The target was an ABM domain-containing protein from Chloroflexota.

Target sequence: MPIYKTARFQVREDAIEIAKVAIETFVATVKAKEPKTLYYTSWQERDGPSRFLHHFAFEDEVAEQFHRETEWVQEFVSILYPTLVSDGVEFIDYIAVATTQR

Starting nanobody, numbered sequentially rather than by an antibody scheme: QVQLQESGGGLVQAGGSLRLSCAASGSSFNFVTMGWYRQAPGKQRELVAVIINGRTAYADSVKGRFTISRDNAKNTVYLQMDSLRPEDTAVYYCNAASAGRGFREYWGQGTQVTVSS

Computed backbone of the complex, before any changes:
């Protein structure tokens, strides 16, 4: 059963470029090395550019656990978390209702 | 054991320049991330400049004034700091991270940079 998640966070204004480069590097690595991560999308709010939403999904719980334990996730966290304004990252799990994706 | 050694800090007048160096020793690691943090008195440590898998990024407060570079043959990262301002006064820390048998992160001891008016 696929696992759908979001991660929402706010980066300090001074560190937005650092966060974006870290995100781009991380997502490229997930694409290359995690075939059971169904998708991983990062959005930056247009009118609040310090705020980000990641929307991602795993094939199952095994894929999710693999993702969490990778060294590239640990590397990403070590760069991203110091850029945050406070309180870390808000994770929410979802149940799929409908999609236009095939 | 991996050691990071910073050098190049000191006292400089506003508008001046300094070049920080950070050499890694005791390792055959391939560092995937190298960077510089700074911490001013009474403030949180903040990331100033980083190289992530060959890409550079800067805090907005230093962009255009600071340049990070790396000599892979020497496992050394540099921070060229131009047009220095009093608000750049801080202890600057070198940071490096490696991949392989788990994630490992290393820190230098710090070097003081003081920019006088």
């Amino acid at each position: 059963m696929p696992i759908y998640k979001t991660a929402r966070f706010q980066v300090r204004e001074d560190a937005i470029e650092i966060a974006k480069v870290a995100i781009e590097t991380f997502v490229a690595t997930v694409k290359a090395k995690e075939p059971k991560t169904l998708y991983y999308t990062s959005w930056q709010e247009r009118d609040g550019p310090s705020r980000f939403l990641h929307h991602f999904a795993f094939e199952d719980e095994v894929a999710e656990q693999f993702h969490r334990e990778t060294e590239w996730v640990q590397e990403f966290v070590s760069i991203l978390y110091p850029t945050l304004v406070s309180d870390g990252v808000e994770f929410i799990d979802y149940i799929a209702v409908a999609t236009t994706q095939r | 054991q991996v050691q990071l050694q910073e050098s190049g800090g000191g006292l400089v007048q506003a508008g001046g320049s300094l070049r920080l160096s950070c050499a890694a020793s005791g390792s055959s690691f391939n560092f995937v991330t190298m960077g510089w943090y700074r911490q001013a008195p009474g403030k949180q440590r903040e990331l100033v400049a980083v190289i992530i898998n060959g890409r550079t990024a800067y805090a907005d407060s230093v962009k255009g004034r600071f340049t990070i570079s790396r000599d892979n043959a020497k496992n050394t990262v540099y921070l060229q700091m131009d047009s220095l301002r009093p608000e750049d006064t801080a202890v600057y820390y070198c940071n490096a991270a490696s991949a392989g048998r788990g994630f490992r992160e290393y820190w230098g001891q710090g070097t003081q940079v003081t920019v006088s008016s």

All structures and effects on binding described here were computed, and none has been tested by experiment.

## Trial 1: Positions 55 and 103

We begin with two substitutions in the binder: arginine 55 to isoleucine in CDR2, and phenylalanine 103 to histidine in CDR3. The predicted effect was strongly negative. Arg55 had rested on the target's Val21 and formed a salt bridge with its Glu24, while Phe103 had lain against the target's Gln74, Glu75 and Ser78. The variant could not be placed reliably, and we cannot say which substitution mattered more. The starting design remained the baseline.

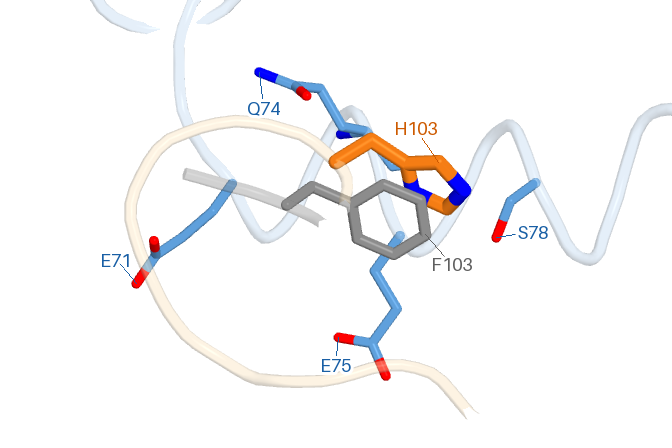
Phenylalanine 103 to histidine, overlaid on the earlier pose near the target's Glu71, Gln74, Glu75 and Ser78, with the old side chain gray, the new one orange and target residues blue. Each close-up shows one of several predicted models, with close polar atoms joined by dashes; a bond that most other predictions lack is treated as absent in the text.

## Trial 2: Position 59

Changing alanine 59 to phenylalanine in CDR2 had a positive predicted effect and gave a new baseline. The alanine had only grazed the target's Asp14 and Ile18, whereas the ring packed against Asp14 and Ala15. The binder's Glu46 also ceased to sit near the like charge of Asp14, but its Asp60 and Ser61 each lost a backbone hydrogen bond to that residue. In this setting, the gains apparently outweighed the losses.

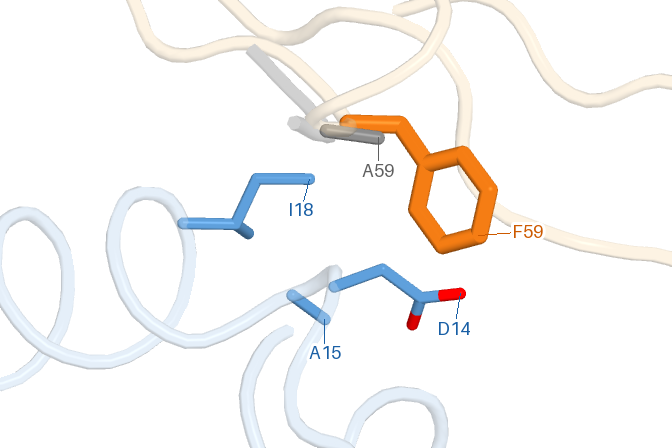
Alanine 59 to phenylalanine, with the target's Asp14, Ala15 and Ile18.

## Trial 3: Position 103

Next came phenylalanine 103 to tyrosine, and the predicted effect was negative. The added hydroxyl allowed a hydrogen bond to the target's Ser78, and the ring stayed on Gln74 and Glu75, but it left Glu71. In CDR1, the binder's Val32 and Thr33 lost their packing on the target's Glu75 and Ile79, respectively. The new bond probably did not repay that loosening, and Phe103 stayed.

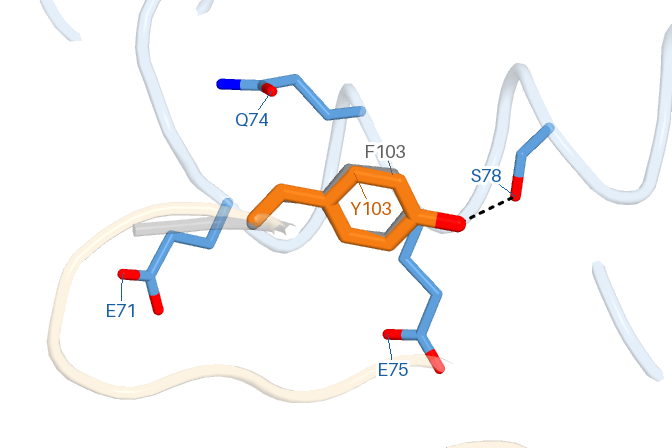
Phenylalanine 103 to tyrosine, beside the target's Glu71, Gln74, Glu75 and Ser78.

## Trial 4: Position 102

One residue earlier in CDR3, glycine 102 to histidine had a large negative predicted effect. The glycine's backbone had hydrogen-bonded to the target's Glu71. Histidine made no consistent contact, and the binder's Gly100 lost its own backbone bond to Glu71. Glycine permits backbone shapes that other residues resist, and this loop may have needed one. The baseline stood.

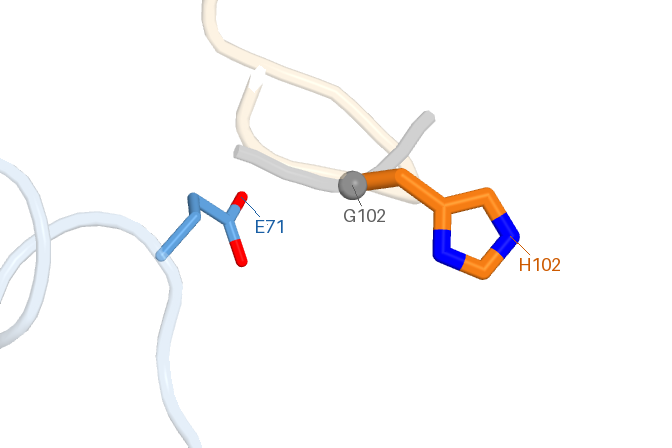
Glycine 102 to histidine, with the target's Glu71.

## Trial 5: Position 102

What about glycine 102 to alanine? Here too the predicted effect was strongly negative. Ala102 merely brushed the target's Glu71, the backbone bonds from binder positions 100 and 102 disappeared, and the binder's Ala99 no longer packed on Glu71. Since even a methyl group did this, the loop seemed to depend on having no side chain here. Gly102 was retained.

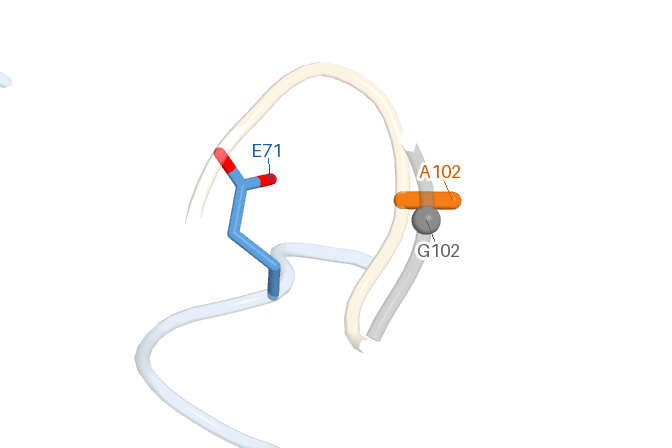
Glycine 102 to alanine, near the target's Glu71.

## Trial 6: Positions 33 and 53

This trial combined threonine 33 to asparagine in CDR1 with asparagine 53 to arginine in CDR2. The predicted effect was positive, and both entered the baseline. Asn53 had hardly reached the target's Thr25, but arginine packed against it and formed a salt bridge with the target's Glu75. Meanwhile, binder position 33 went from packing on Ile79 to skimming Glu75, Ser78 and Ile79, and the binder's Ala99 came off Glu71. The new charge pair is a plausible explanation, although neither substitution was tried alone.

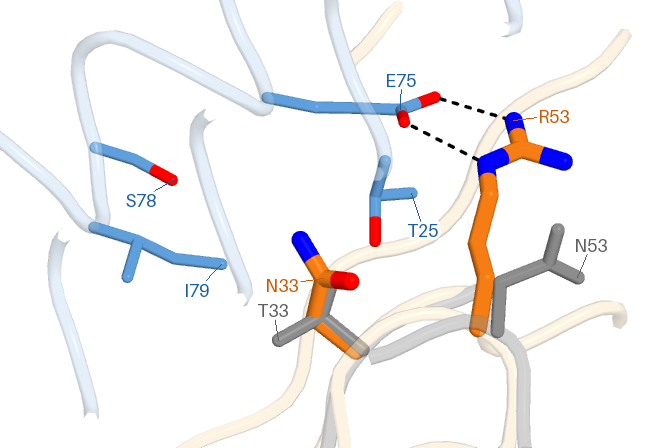
Threonine 33 to asparagine and asparagine 53 to arginine, with the target's Thr25, Glu75, Ser78 and Ile79.

## Trial 7: Positions 59 and 100

Phenylalanine 59 to alanine was paired with glycine 100 to leucine in CDR3. The predicted effect was about neutral, leaving the baseline as it was. Removing the ring gave up packing on the target's Arg12, Asp14 and Ala15. It was accompanied by restored backbone bonds from the binder's Asp60 and Ser61 to Asp14, and by the binder's Glu46 again lying near that like charge. Leu100 found no lasting contact, and binder positions 100 and 102 both lost their backbone bonds to the target's Glu71. Opposing effects may have cancelled.

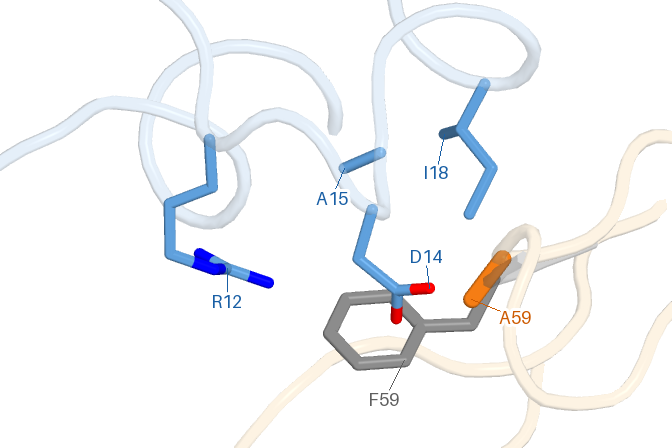
Phenylalanine 59 to alanine, with the target's Arg12, Asp14, Ala15 and Ile18.

## Trial 8: Positions 58 and 102

For tyrosine 58 to arginine in CDR2, together with glycine 102 to aspartate, the predicted effect was strongly negative. The original residues had made backbone hydrogen bonds to the target's Glu17 and Glu71, respectively, and the variant had no dependable pose. Aspartate both removed a sensitive glycine and put an acid where it might repel Glu71, but the role of Arg58 could not be separated out. Neither was kept.

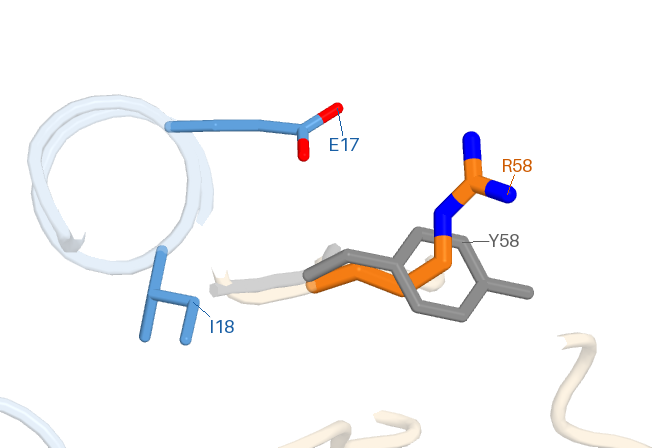
Tyrosine 58 to arginine, beside the target's Glu17 and Ile18.

## Trial 9: Position 101

In CDR3, arginine 101 to glycine was essentially neutral in its predicted effect. Both residues made only glancing contact with the target's Glu71. Despite its complementary charge, this arginine seemed to contribute little: being near an acid does not guarantee a salt bridge. The baseline kept Arg101.

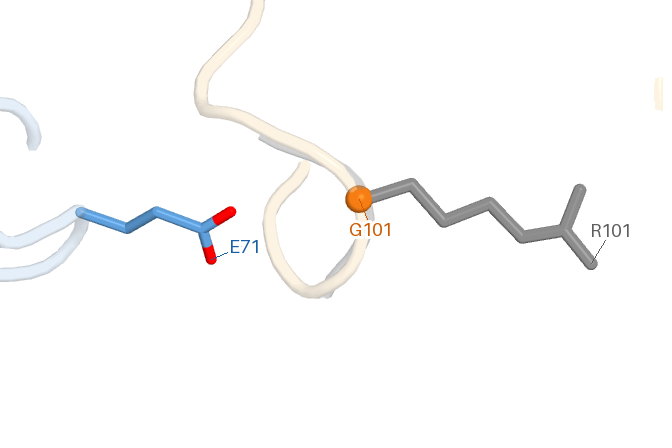
Arginine 101 to glycine, with the target's Glu71.

## Trial 10: Positions 57 and 105

Alanine 57 to histidine in CDR2 came with glutamate 105 to serine in CDR3. Their predicted effect was large and negative. Ala57 had nestled against the target's Glu17, Ile18 and Val21, whereas Glu105 had scarcely touched its Ser78. No trustworthy pose emerged. A histidine ring may have crowded the helix that alanine fitted against, though the serine could also have contributed. Both were discarded.

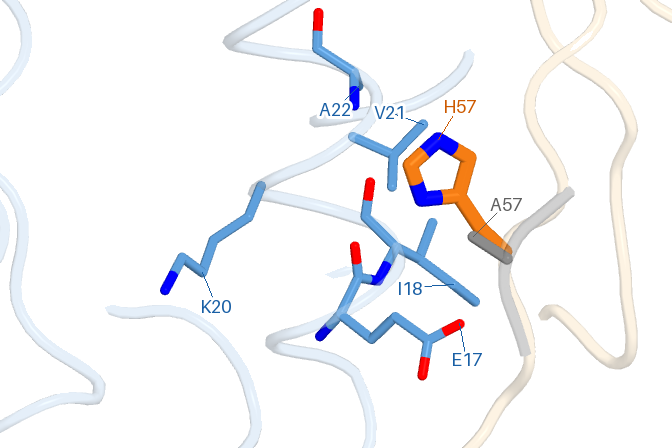
Alanine 57 to histidine, overlaid on the earlier pose with the target's Glu17, Ile18, Lys20, Val21 and Ala22.

## Trial 11: Position 59

Now consider phenylalanine 59 to alanine on its own. The predicted effect was positive, and this became the baseline. Packing on the target's Arg12, Asp14 and Ala15 gave way to light contact with Asp14 and Ile18. The binder's Glu46 lost a salt bridge to Arg12 and again sat near Asp14, but its Asp60 and Ser61 regained their backbone bonds to Asp14.

Notice that this reversed trial 2, yet both steps were favorable. The preference may have depended on the intervening substitutions at 33 and 53, although the contacts do not explain how. The comparison with trial 7 also suggests that Leu100 had masked a gain.

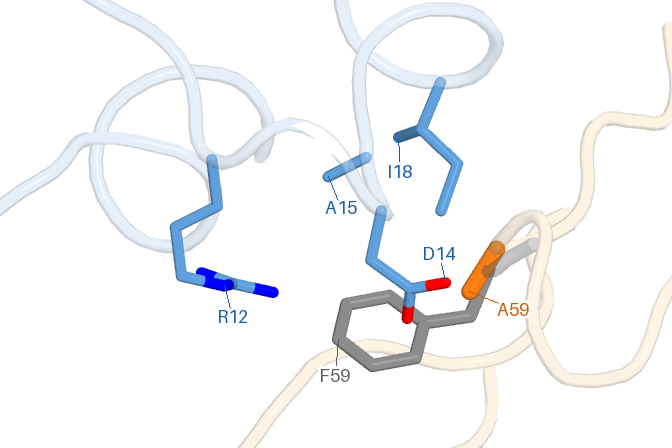
Phenylalanine 59 to alanine, beside the target's Arg12, Asp14, Ala15 and Ile18.

## Trial 12: Position 33

Back in CDR1, asparagine 33 to arginine produced a negative predicted effect. Asn33 had by now settled against the target's Ile79. Arginine kept that contact and added hydrogen bonds to Ser78 and the backbone of Glu75, while the binder's Leu47 also reached Ile79. However, the binder's Ile52 came away from the target's Val21. The long side chain may have shifted CDR2 enough to outweigh the new bonds, and Asn33 remained.

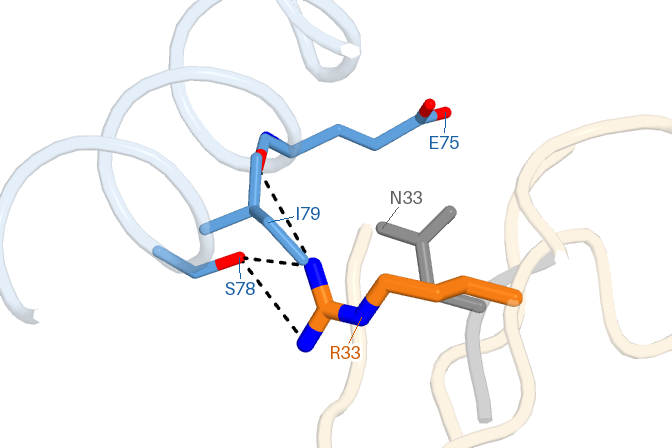
Asparagine 33 to arginine, with the target's Glu75, Ser78 and Ile79.

## Trial 13: Position 33

With asparagine 33 to lysine, the predicted effect was strongly negative. Lysine still packed on the target's Ile79 and gained a hydrogen bond to Ser78. But the binder's Ile52 lost both Val21 and Ala22, and its Arg55 traded the salt bridge with Glu24 for a hydrogen bond to that residue's backbone and packing on Thr25. Again, a long, positive side chain appeared to unsettle CDR2. The baseline was unchanged.

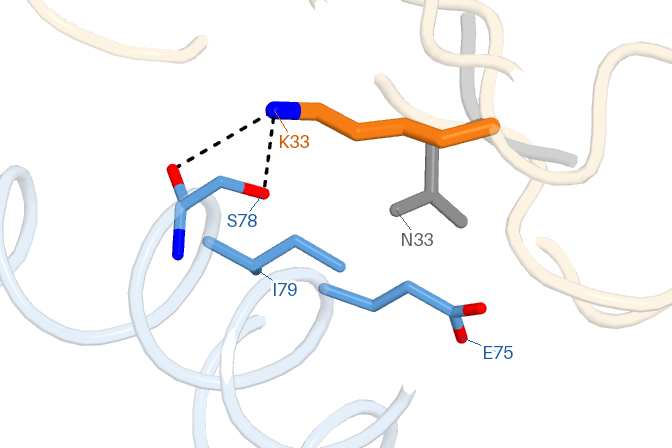
Asparagine 33 to lysine, near the target's Glu75, Ser78 and Ile79.

## Trial 14: Position 55

The single substitution arginine 55 to methionine had a large negative predicted effect. Methionine preserved the packing on the target's Val21 but, being uncharged, could not form the salt bridge with Glu24. This was our clearest evidence that the charge mattered here and that a long, nonpolar side chain was not enough. Arg55 stayed.

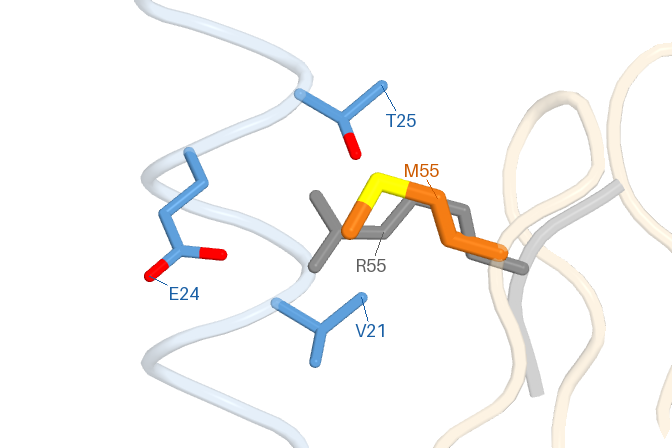
Arginine 55 to methionine, with the target's Val21, Glu24 and Thr25.

## Trial 15: Positions 50 and 53

Within CDR2, valine 50 to phenylalanine was combined with arginine 53 to lysine. The predicted effect was roughly neutral, so the baseline held. Lysine reproduced arginine's packing on the target's Thr25 and its salt bridge with Glu75. Binder position 50 switched from the target's Ile18 to Ile79, and the binder's Leu47 gained packing on Pro82 and Thr83. In this pairing, either positive residue seemed to serve, and the rearranged packing brought no evident advantage.

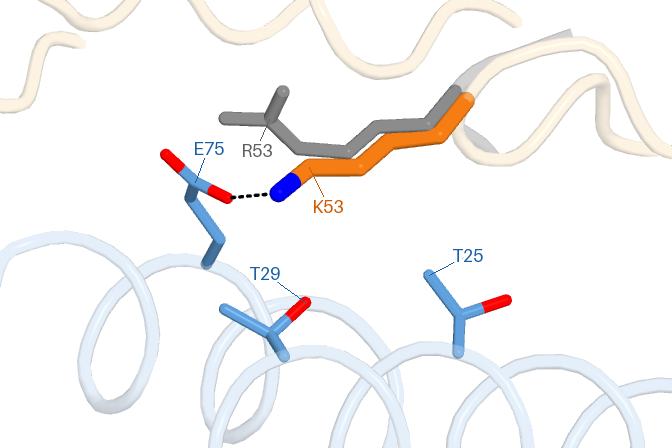
Arginine 53 to lysine, with the target's Thr25, Thr29 and Glu75.

## Trial 16: Positions 53 and 105

Arginine 53 to phenylalanine and glutamate 105 to threonine together had a strongly negative predicted effect. Arg53 had engaged the target's Thr25 and Glu75, while Glu105 had only skirted its Ser78. The variant's placement was uncertain. Losing the salt bridge to a bulky, neutral ring is a reasonable suspect, but Glu105 was also replaced in trial 10, so its role remained open. Neither substitution was adopted.

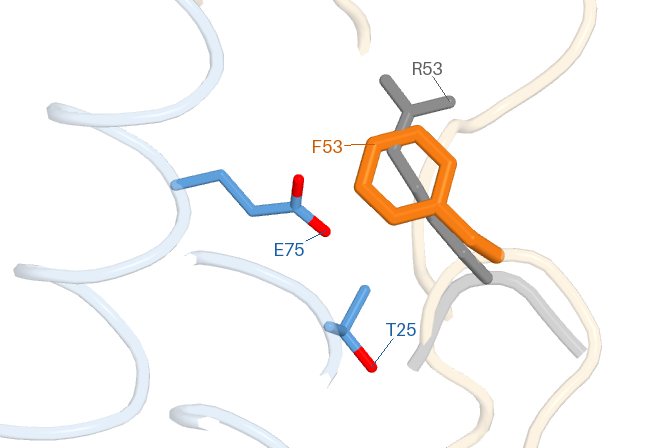
Arginine 53 to phenylalanine, beside the target's Thr25 and Glu75.

## Trial 17: Positions 55 and 58

For arginine 55 to tryptophan with tyrosine 58 to phenylalanine, the predicted effect was strongly negative. Arg55 had contacted the target's Val21 and Glu24, and the backbone of Tyr58 had bonded to its Glu17. The variant yielded no convincing pose. Like isoleucine and methionine, tryptophan lacked the charge to pair with Glu24, though a contribution from Phe58 could not be excluded. The baseline remained.

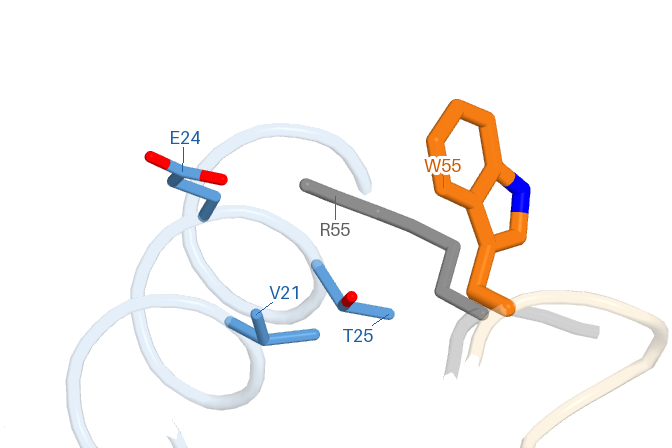
Arginine 55 to tryptophan, overlaid on the earlier pose with the target's Val21, Glu24 and Thr25.

## What the predictions favored

The best design was the baseline from trial 11. It differed from the start only by threonine 33 to asparagine and asparagine 53 to arginine, yet its predicted binding was far better, with a confidently modeled interface.

Final sequence: QVQLQESGGGLVQAGGSLRLSCAASGSSFNFVNMGWYRQAPGKQRELVAVIIRGRTAYADSVKGRFTISRDNAKNTVYLQMDSLRPEDTAVYYCNAASAGRGFREYWGQGTQVTVSS

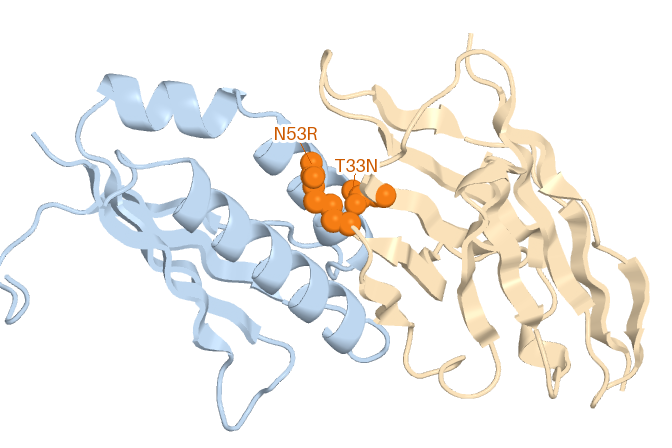
The whole final complex, with the target pale blue, the binder pale orange and the side chains that differ from the start as orange spheres.

So what did this target want? The predictions favored positive side chains placed to meet its acids: the binder's Arg55 at Glu24, and arginine, or perhaps lysine, at binder position 53 for Glu75. The binder's Lys63 also paired with Glu17, though it was never varied.

Alongside these lay nonpolar packing. The binder's Leu47, Val50, Ile52 and small Ala57 covered the target helix bearing Ile18, Val21 and Ala22, and its Tyr37 rested on Pro82. Phenylalanine was preferred over tyrosine at binder position 103, against the target's Gln74, Glu75 and Ser78.

Backbone bonds completed the interface. The predictions favored glycines at binder positions 100 and especially 102 for the target's Glu71 and, in the final setting, alanine at 59, with the binder's Asp60 and Ser61 holding Asp14.

They argued against removing the binder's charge at 55, adding a side chain at 102, or placing a long, positive residue at 33, where compact asparagine fared better. Above all, they disfavored new hydrogen bonds gained at the expense of existing packing.